Designing a minibinder against a DUF501 domain-containing protein

This site asks a binder to do two kinds of chemistry at once: cover exposed aromatic and aliphatic side chains, and satisfy the charged and polar groups around them, which are costly to pull out of water without a partner. The target is a DUF501 domain-containing protein from Hydrogenothermaceae, and the binder is a helical minibinder of 64 residues.

Target sequence: MIYDLGYIIYSRVNKQKQPNPTRYWLYDKKLDRLISKLEEKGEIKKISQIITEDEKIFNQMLNLHKKDIENRKRFVAENPDLPEVFKKALLDETVGIGGIKNYWEKPFKVKCLHLWTAYHLANKEFENFIGEYVLEKIKNLKD

Starting binder: QTLEELEAELVAEIKRVGGNKYEMYDYIDATIEKNGLSKEEADEFIIFFIDEYPDYERRKRRQQ

Predicted starting complex, target first:
Amino acid sequence: MIYDLGYIIYSRVNKQKQPNPTRYWLYDKKLDRLISKLEEKGEIKKISQIITEDEKIFNQMLNLHKKDIENRKRFVAENPDLPEVFKKALLDETVGIGGIKNYWEKPFKVKCLHLWTAYHLANKEFENFIGEYVLEKIKNLKD
Amino acid sequence: QTLEELEAELVAEIKRVGGNKYEMYDYIDATIEKNGLSKEEADEFIIFFIDEYPDYERRKRRQQ
């Protein structure tokens, strides 16, 4: 299953609210393990290279980061009473999905496959190349 | 037990198993069943784990 944690999360360790860069989280033992096996086979580097070398795919992935930034901006506009430090963090256009900084740089920054798979499954607007690739590879592992 | 008490035990379990995520899935399922957590309580417990687990992994990687 996929949890939507939103852009503000309560940290029980710090007993305070914090900005959250990773809105969607995969919670599925079997899928998590299968994705980790793909990472162990070096698929992160392979996927990063595919995206980096295909400008159409690279731009599609960039647009997902930009879409998340626009969603964060909308969230801030809808919540004007947020502390200024939270607004500053959420409005930082250099930070994308999963807290990936300078997401426009090459090689394309994947971080982990679980991140993109969670976004792919959580929301149609975040369906993406990495999620499609991962799910197709996992389908072949079960076979 | 209260949800806050179960959350404190969850943090201790993360440390005990050395941050093994797959053991934590089993621990969480067992805790939910044993304590008869409602769907809402189980979701809150899982969200707490999601928030706590990434922080533990960062500390573990620095020590290794």

All structures here are computed, and the effect of each substitution is inferred from a modelled interface rather than measured. Each mutant is compared with its parent, the best design so far. Target residues are always marked as such; the rest belong to the binder.

1. Y to A at position 22, with I to Y at position 46. Predicted binding is far worse than the parent's. In the parent, Y22 on helix 2 lies against target K29, D32 and R33 and hydrogen bonds to target D32 and S36, while I46 on helix 3 meets target Y3 and Y27. The mutant cannot be placed reliably, so lost surface at 22 and crowding at 46 are only plausible causes.

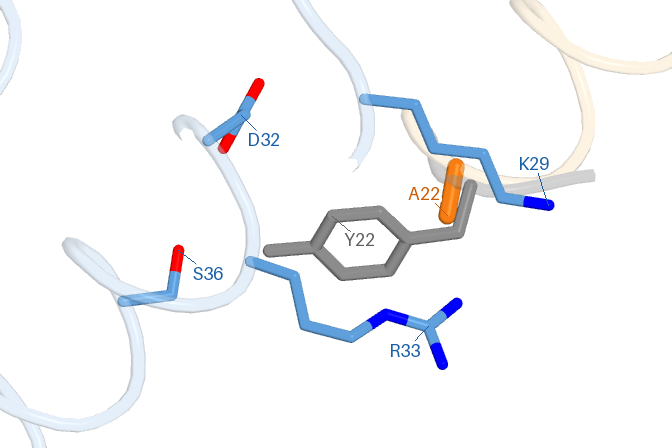
Y to A at position 22, laid onto the parent's pose, with the old side chain gray, the new one orange and target K29, D32, R33 and S36 blue. Each close-up shows one of several predicted models, with close polar atoms joined by dashes; the text goes by what most predictions agree on, which may be fewer bonds.

2. E to G at position 7, with D to Y at position 26. Predicted affinity falls sharply. Both acids form salt bridges in the parent, E7 on helix 1 with target R12 and D26 on helix 2 with target K29. No trustworthy binding mode emerges without them. The missing charges may be responsible, though glycine could also loosen the helix.

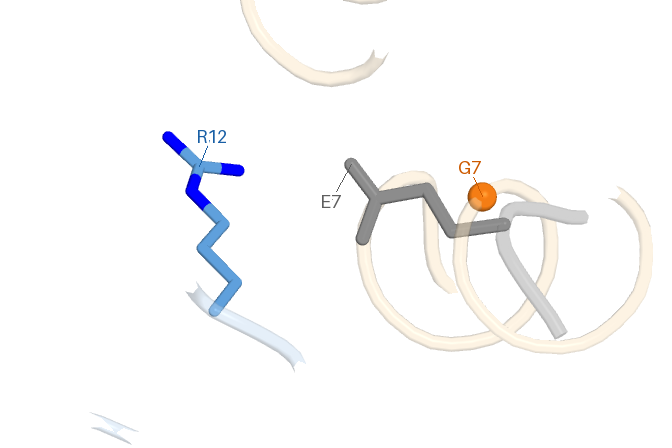
E to G at position 7, beside target R12.

3. Y to R at position 22, with I to F at position 47. Relative to the parent, the modelled interaction is far weaker, and its geometry is again uncertain. Arginine would bring positive charge close to target K29 and R33. Phenylalanine may be too bulky where I47 rests on target Y3 and L5.

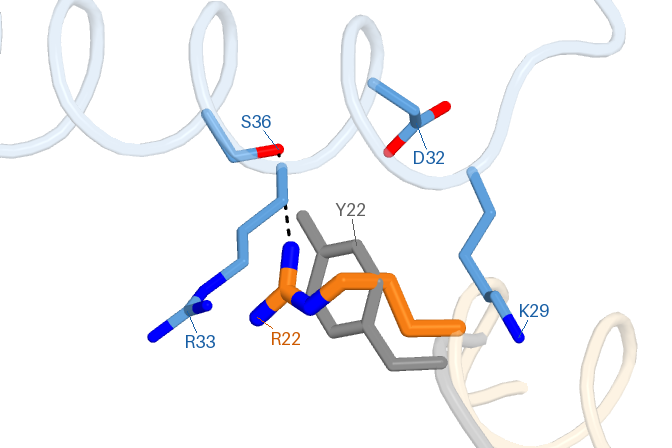
Y to R at position 22, with target K29, D32, R33 and S36.

4. E to S at position 7, with Y to F at position 25. The prediction is that this weakens binding greatly. S7 gives up the salt bridge to target R12 and finds no lasting partner. F25 still covers target Y27, D28, K29 and D32, but lacks the hydroxyl that bonds to that aspartate. The binder also shifts, perhaps because these polar contacts help align it.

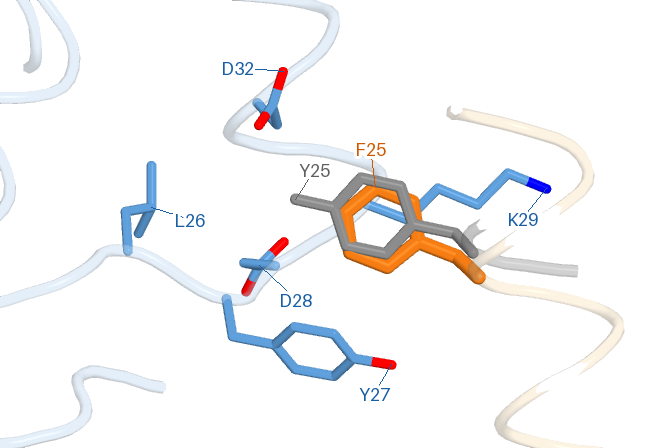
Y to F at position 25, with target Y27, D28, K29 and D32.

5. D to S at position 26, with I to R at position 50. Computed binding is worse than the parent's. The salt bridge to target K29 becomes a hydrogen bond. On helix 3, R50 keeps target W25 and reaches target L5 but leaves target Y3, as does I47. Weaker charge pairing and a charge on a nonpolar patch could each contribute.

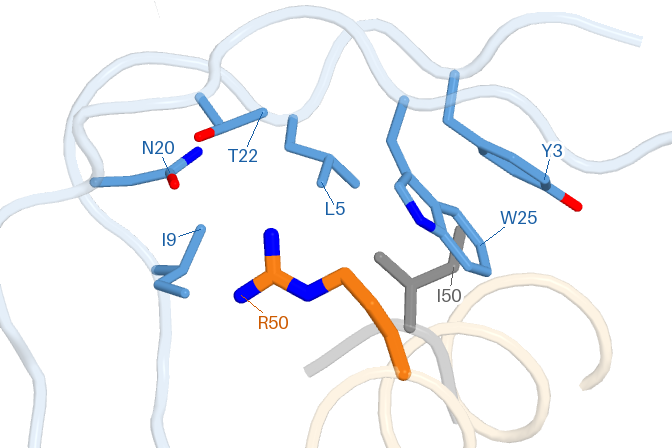
I to R at position 50, near target Y3, L5 and W25.

6. Y to F at position 22, with P to K at position 54. Predicted affinity rises, and this mutant becomes the parent. F22 stays against target D32 and R33 but loses tyrosine's hydrogen bonds. Where P54 touches only target W25, K54 also lies along target L5 and I9 and hydrogen bonds to target N20 and the backbone of target T22. Nearby, D55 and R58 gain contact with target S11 and Q18, respectively. Lysine's greasy stem and polar tip seem suited to this spot, and removing proline may steady helix 3, but the two substitutions are not separated here.

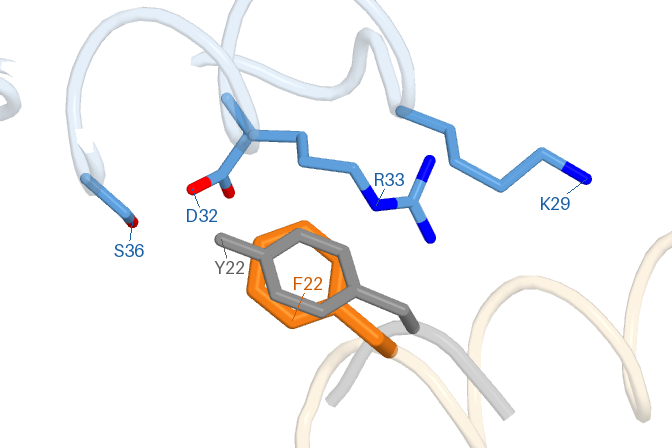
Y to F at position 22, facing target K29, D32, R33 and S36.

7. E to D at position 7, with K to P at position 21. The modelled interaction is weaker than the new parent's. D7 retains the salt bridge to target R12. P21 still touches target W25 but cannot replace lysine's salt bridge to target D32, and K54 loses its bond to the backbone of target T22. Proline may also distort helix 2.

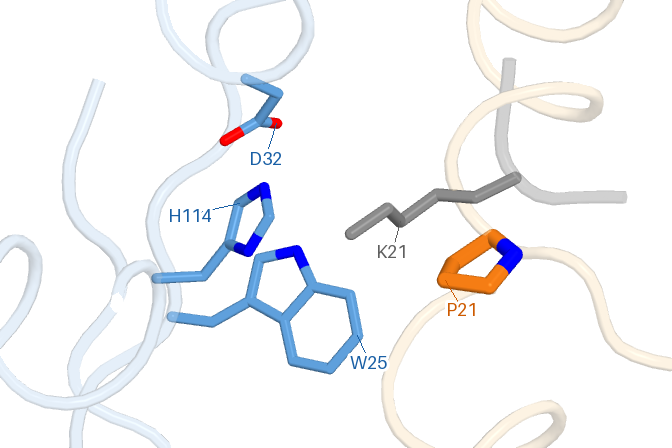
K to P at position 21, with target W25, D32 and H114.

8. F to N at position 22, with Y to Q at position 25. This is expected to weaken binding. N22 has no consistent contact, and Q25 keeps target Y27 while letting go of target K29 and D32. Removing both rings probably leaves helix 2 with too little hold on the target helix.

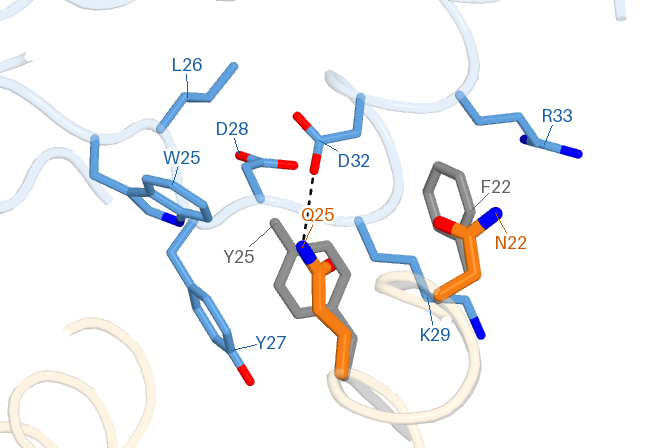
F to N at position 22 and Y to Q at position 25, with target Y27, K29, D32 and R33.

9. I to L at position 46, with E to D at position 52. Predicted binding is far worse than the parent's. L46 preserves the contacts with target Y3 and Y27. E52 hydrogen bonds to target S11 and the backbone of target R12 and V13, whereas the shorter D52 reaches only the serine. An acid stopping short of its partners may be costly, as may leucine's different branching.

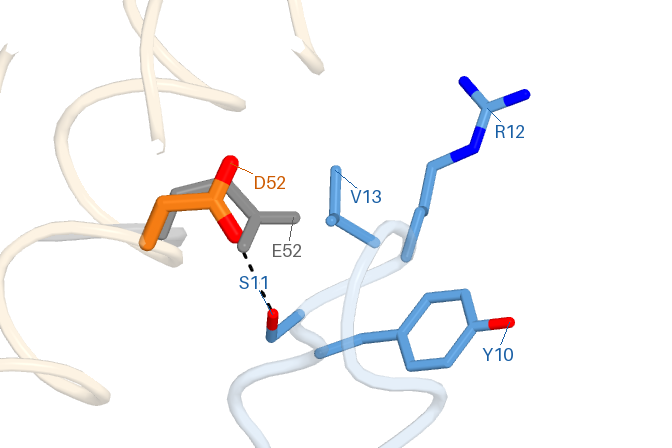
E to D at position 52, beside target S11, R12 and V13.

10. I to W at position 28, with R to Q at position 59. Computed affinity drops steeply. W28 meets target Y27 as isoleucine does, while Q59 only grazes target N14 and Q16, in place of arginine's firmer contact with that asparagine. These small changes do not explain so large a loss, although tryptophan's bulk is a suspect.

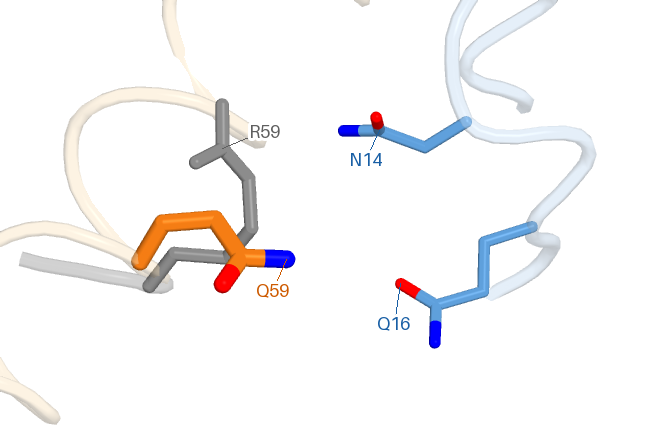
R to Q at position 59, with target N14 and Q16.

11. K to L at position 21, with E to Y at position 52. Relative to the parent, the predicted interaction is much weaker. L21 cannot pair with target D32 and hardly reaches it. Y52 leans on target V13 but makes none of glutamate's hydrogen bonds, and V11 loses contact with that valine. The ring may be intruding on the target loop.

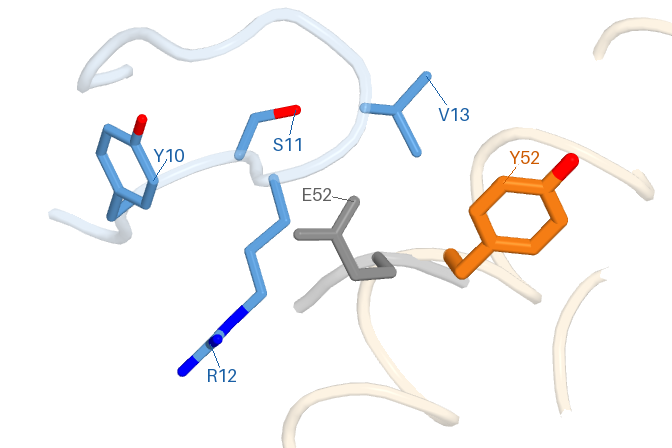
E to Y at position 52, beside target S11, R12 and V13.

12. F to Y at position 48, with I to S at position 50. The prediction is that binding is about unchanged, so the parent stays. Y48 rests on target R12 just as phenylalanine does. S50 loses target Y3 but remains against target L5 and W25, and F49 now touches that tryptophan too. Position 50 apparently can manage without a large hydrophobe.

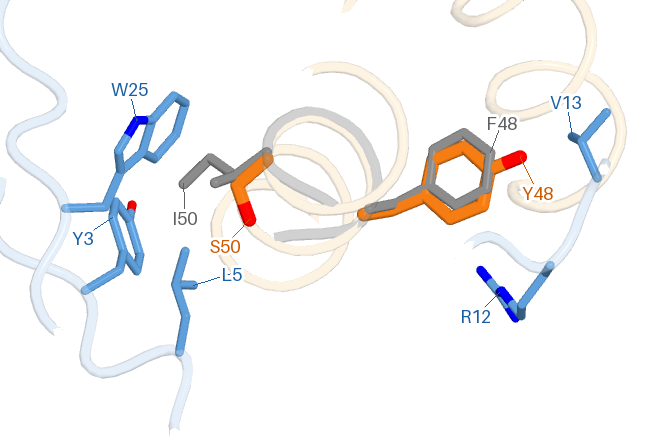
F to Y at position 48 and I to S at position 50, with target Y3, L5, R12 and W25.

13. F to N at position 22, with D to E at position 26. Modelled binding is on par with the parent's, and neither substitution is kept. N22 only brushes target D32 and R33, and Y25 loses its hydrogen bond to that aspartate. The longer E26, however, forms salt bridges with both target K29 and R33, which may offset the missing ring.

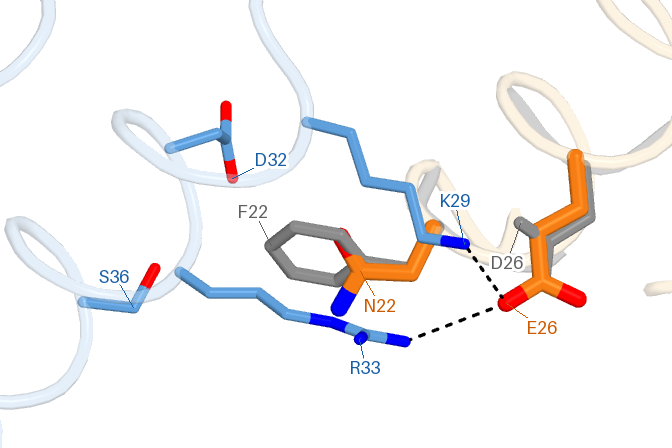
F to N at position 22 and D to E at position 26, with target K29, D32 and R33.

14. I to M at position 28, with E to N at position 52. Predicted affinity stays about where it was, and the parent is retained. M28 makes only marginal contact with target Y27, as does N52 with target V13. Glutamate's hydrogen bonds are gone, so their loss alone is unlikely to explain mutants 9 and 11. A misplaced charge, a bulky ring or the accompanying substitutions fit those results better.

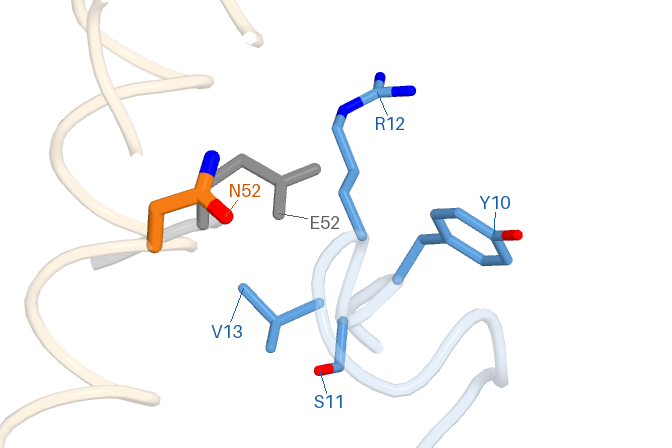
E to N at position 52, beside target S11, R12 and V13.

15. Y to Q at position 25, with K to M at position 54. The computed interaction is far weaker than the parent's. Q25 still touches target Y27 and K29 and bonds to target D32, but offers no aromatic face. M54 preserves the nonpolar contacts with target L5, I9 and W25 while losing the hydrogen bonds to target N20 and T22. This points to the ring at 25, the amine at 54, or both.

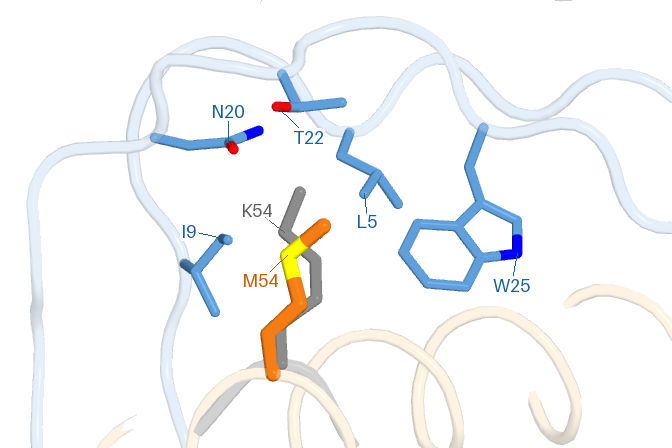
K to M at position 54, among target L5, I9, N20, T22 and W25.

16. F to Y at position 22, with I to T at position 28. This is predicted to strengthen binding, and both substitutions are kept. Y22 recovers its hydrogen bonds to target D32 and S36 and its contact with target K29. T28 stays on target Y27, now joined by binder D29, possibly because threonine leaves more room. Y25 loses its bond to target D32, which suggests that bond is dispensable. Either substitution could account for the gain.

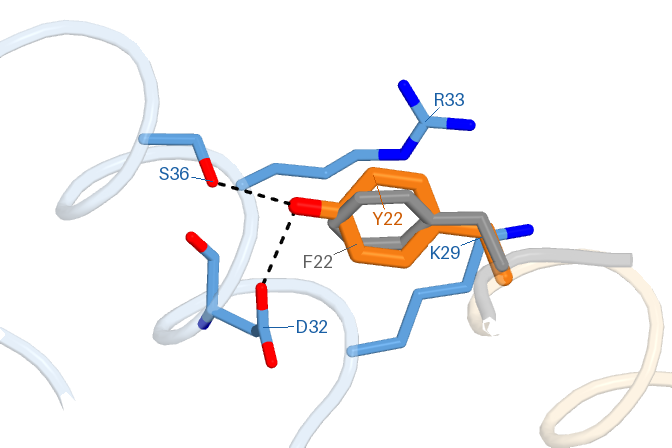
F to Y at position 22, facing target K29, D32, R33 and S36.

Mutant 16 is the best design overall, with a confidently modelled interface and far better predicted binding than the start. Since position 22 returns to tyrosine, its net substitutions are I to T at position 28 and P to K at position 54.

Final binder: QTLEELEAELVAEIKRVGGNKYEMYDYTDATIEKNGLSKEEADEFIIFFIDEYKDYERRKRRQQ

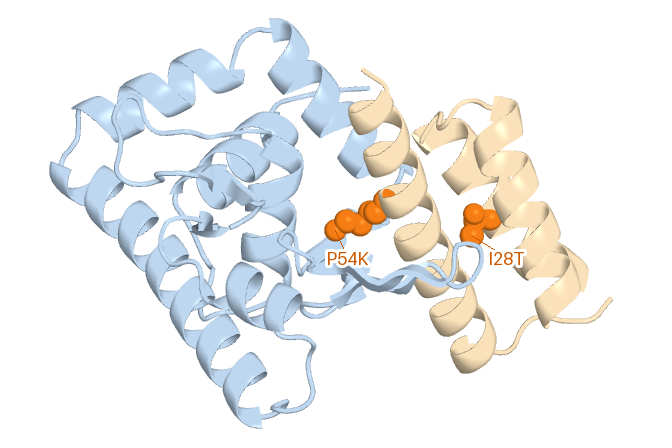
The final complex, with the target pale blue, the binder pale orange and the side chains that differ from the start as orange spheres.

What does this target want? The substitutions come in pairs, so preferences at single positions are inferences. On helix 2, the predictions favor tyrosines at 22 and 25 against the target surface from Y27 to S36, flanked by lysine at 21 for target D32 and an acid at 26 for target K29. A compact residue such as threonine suits 28. On helix 1, they favor keeping glutamate at 7 opposite target R12.

On helix 3, they favor retaining isoleucines at 46 and 47 over target Y3, and placing lysine at 54 to cross the nonpolar patch and reach target N20 and T22. Tyrosine at 48, serine at 50 and asparagine at 52 appear tolerated. The predictions argue against stripping away the flanking salt bridges, removing both rings at 22 and 25, putting proline at 21 or 54, or introducing large aromatics at 28, 46, 47 or 52.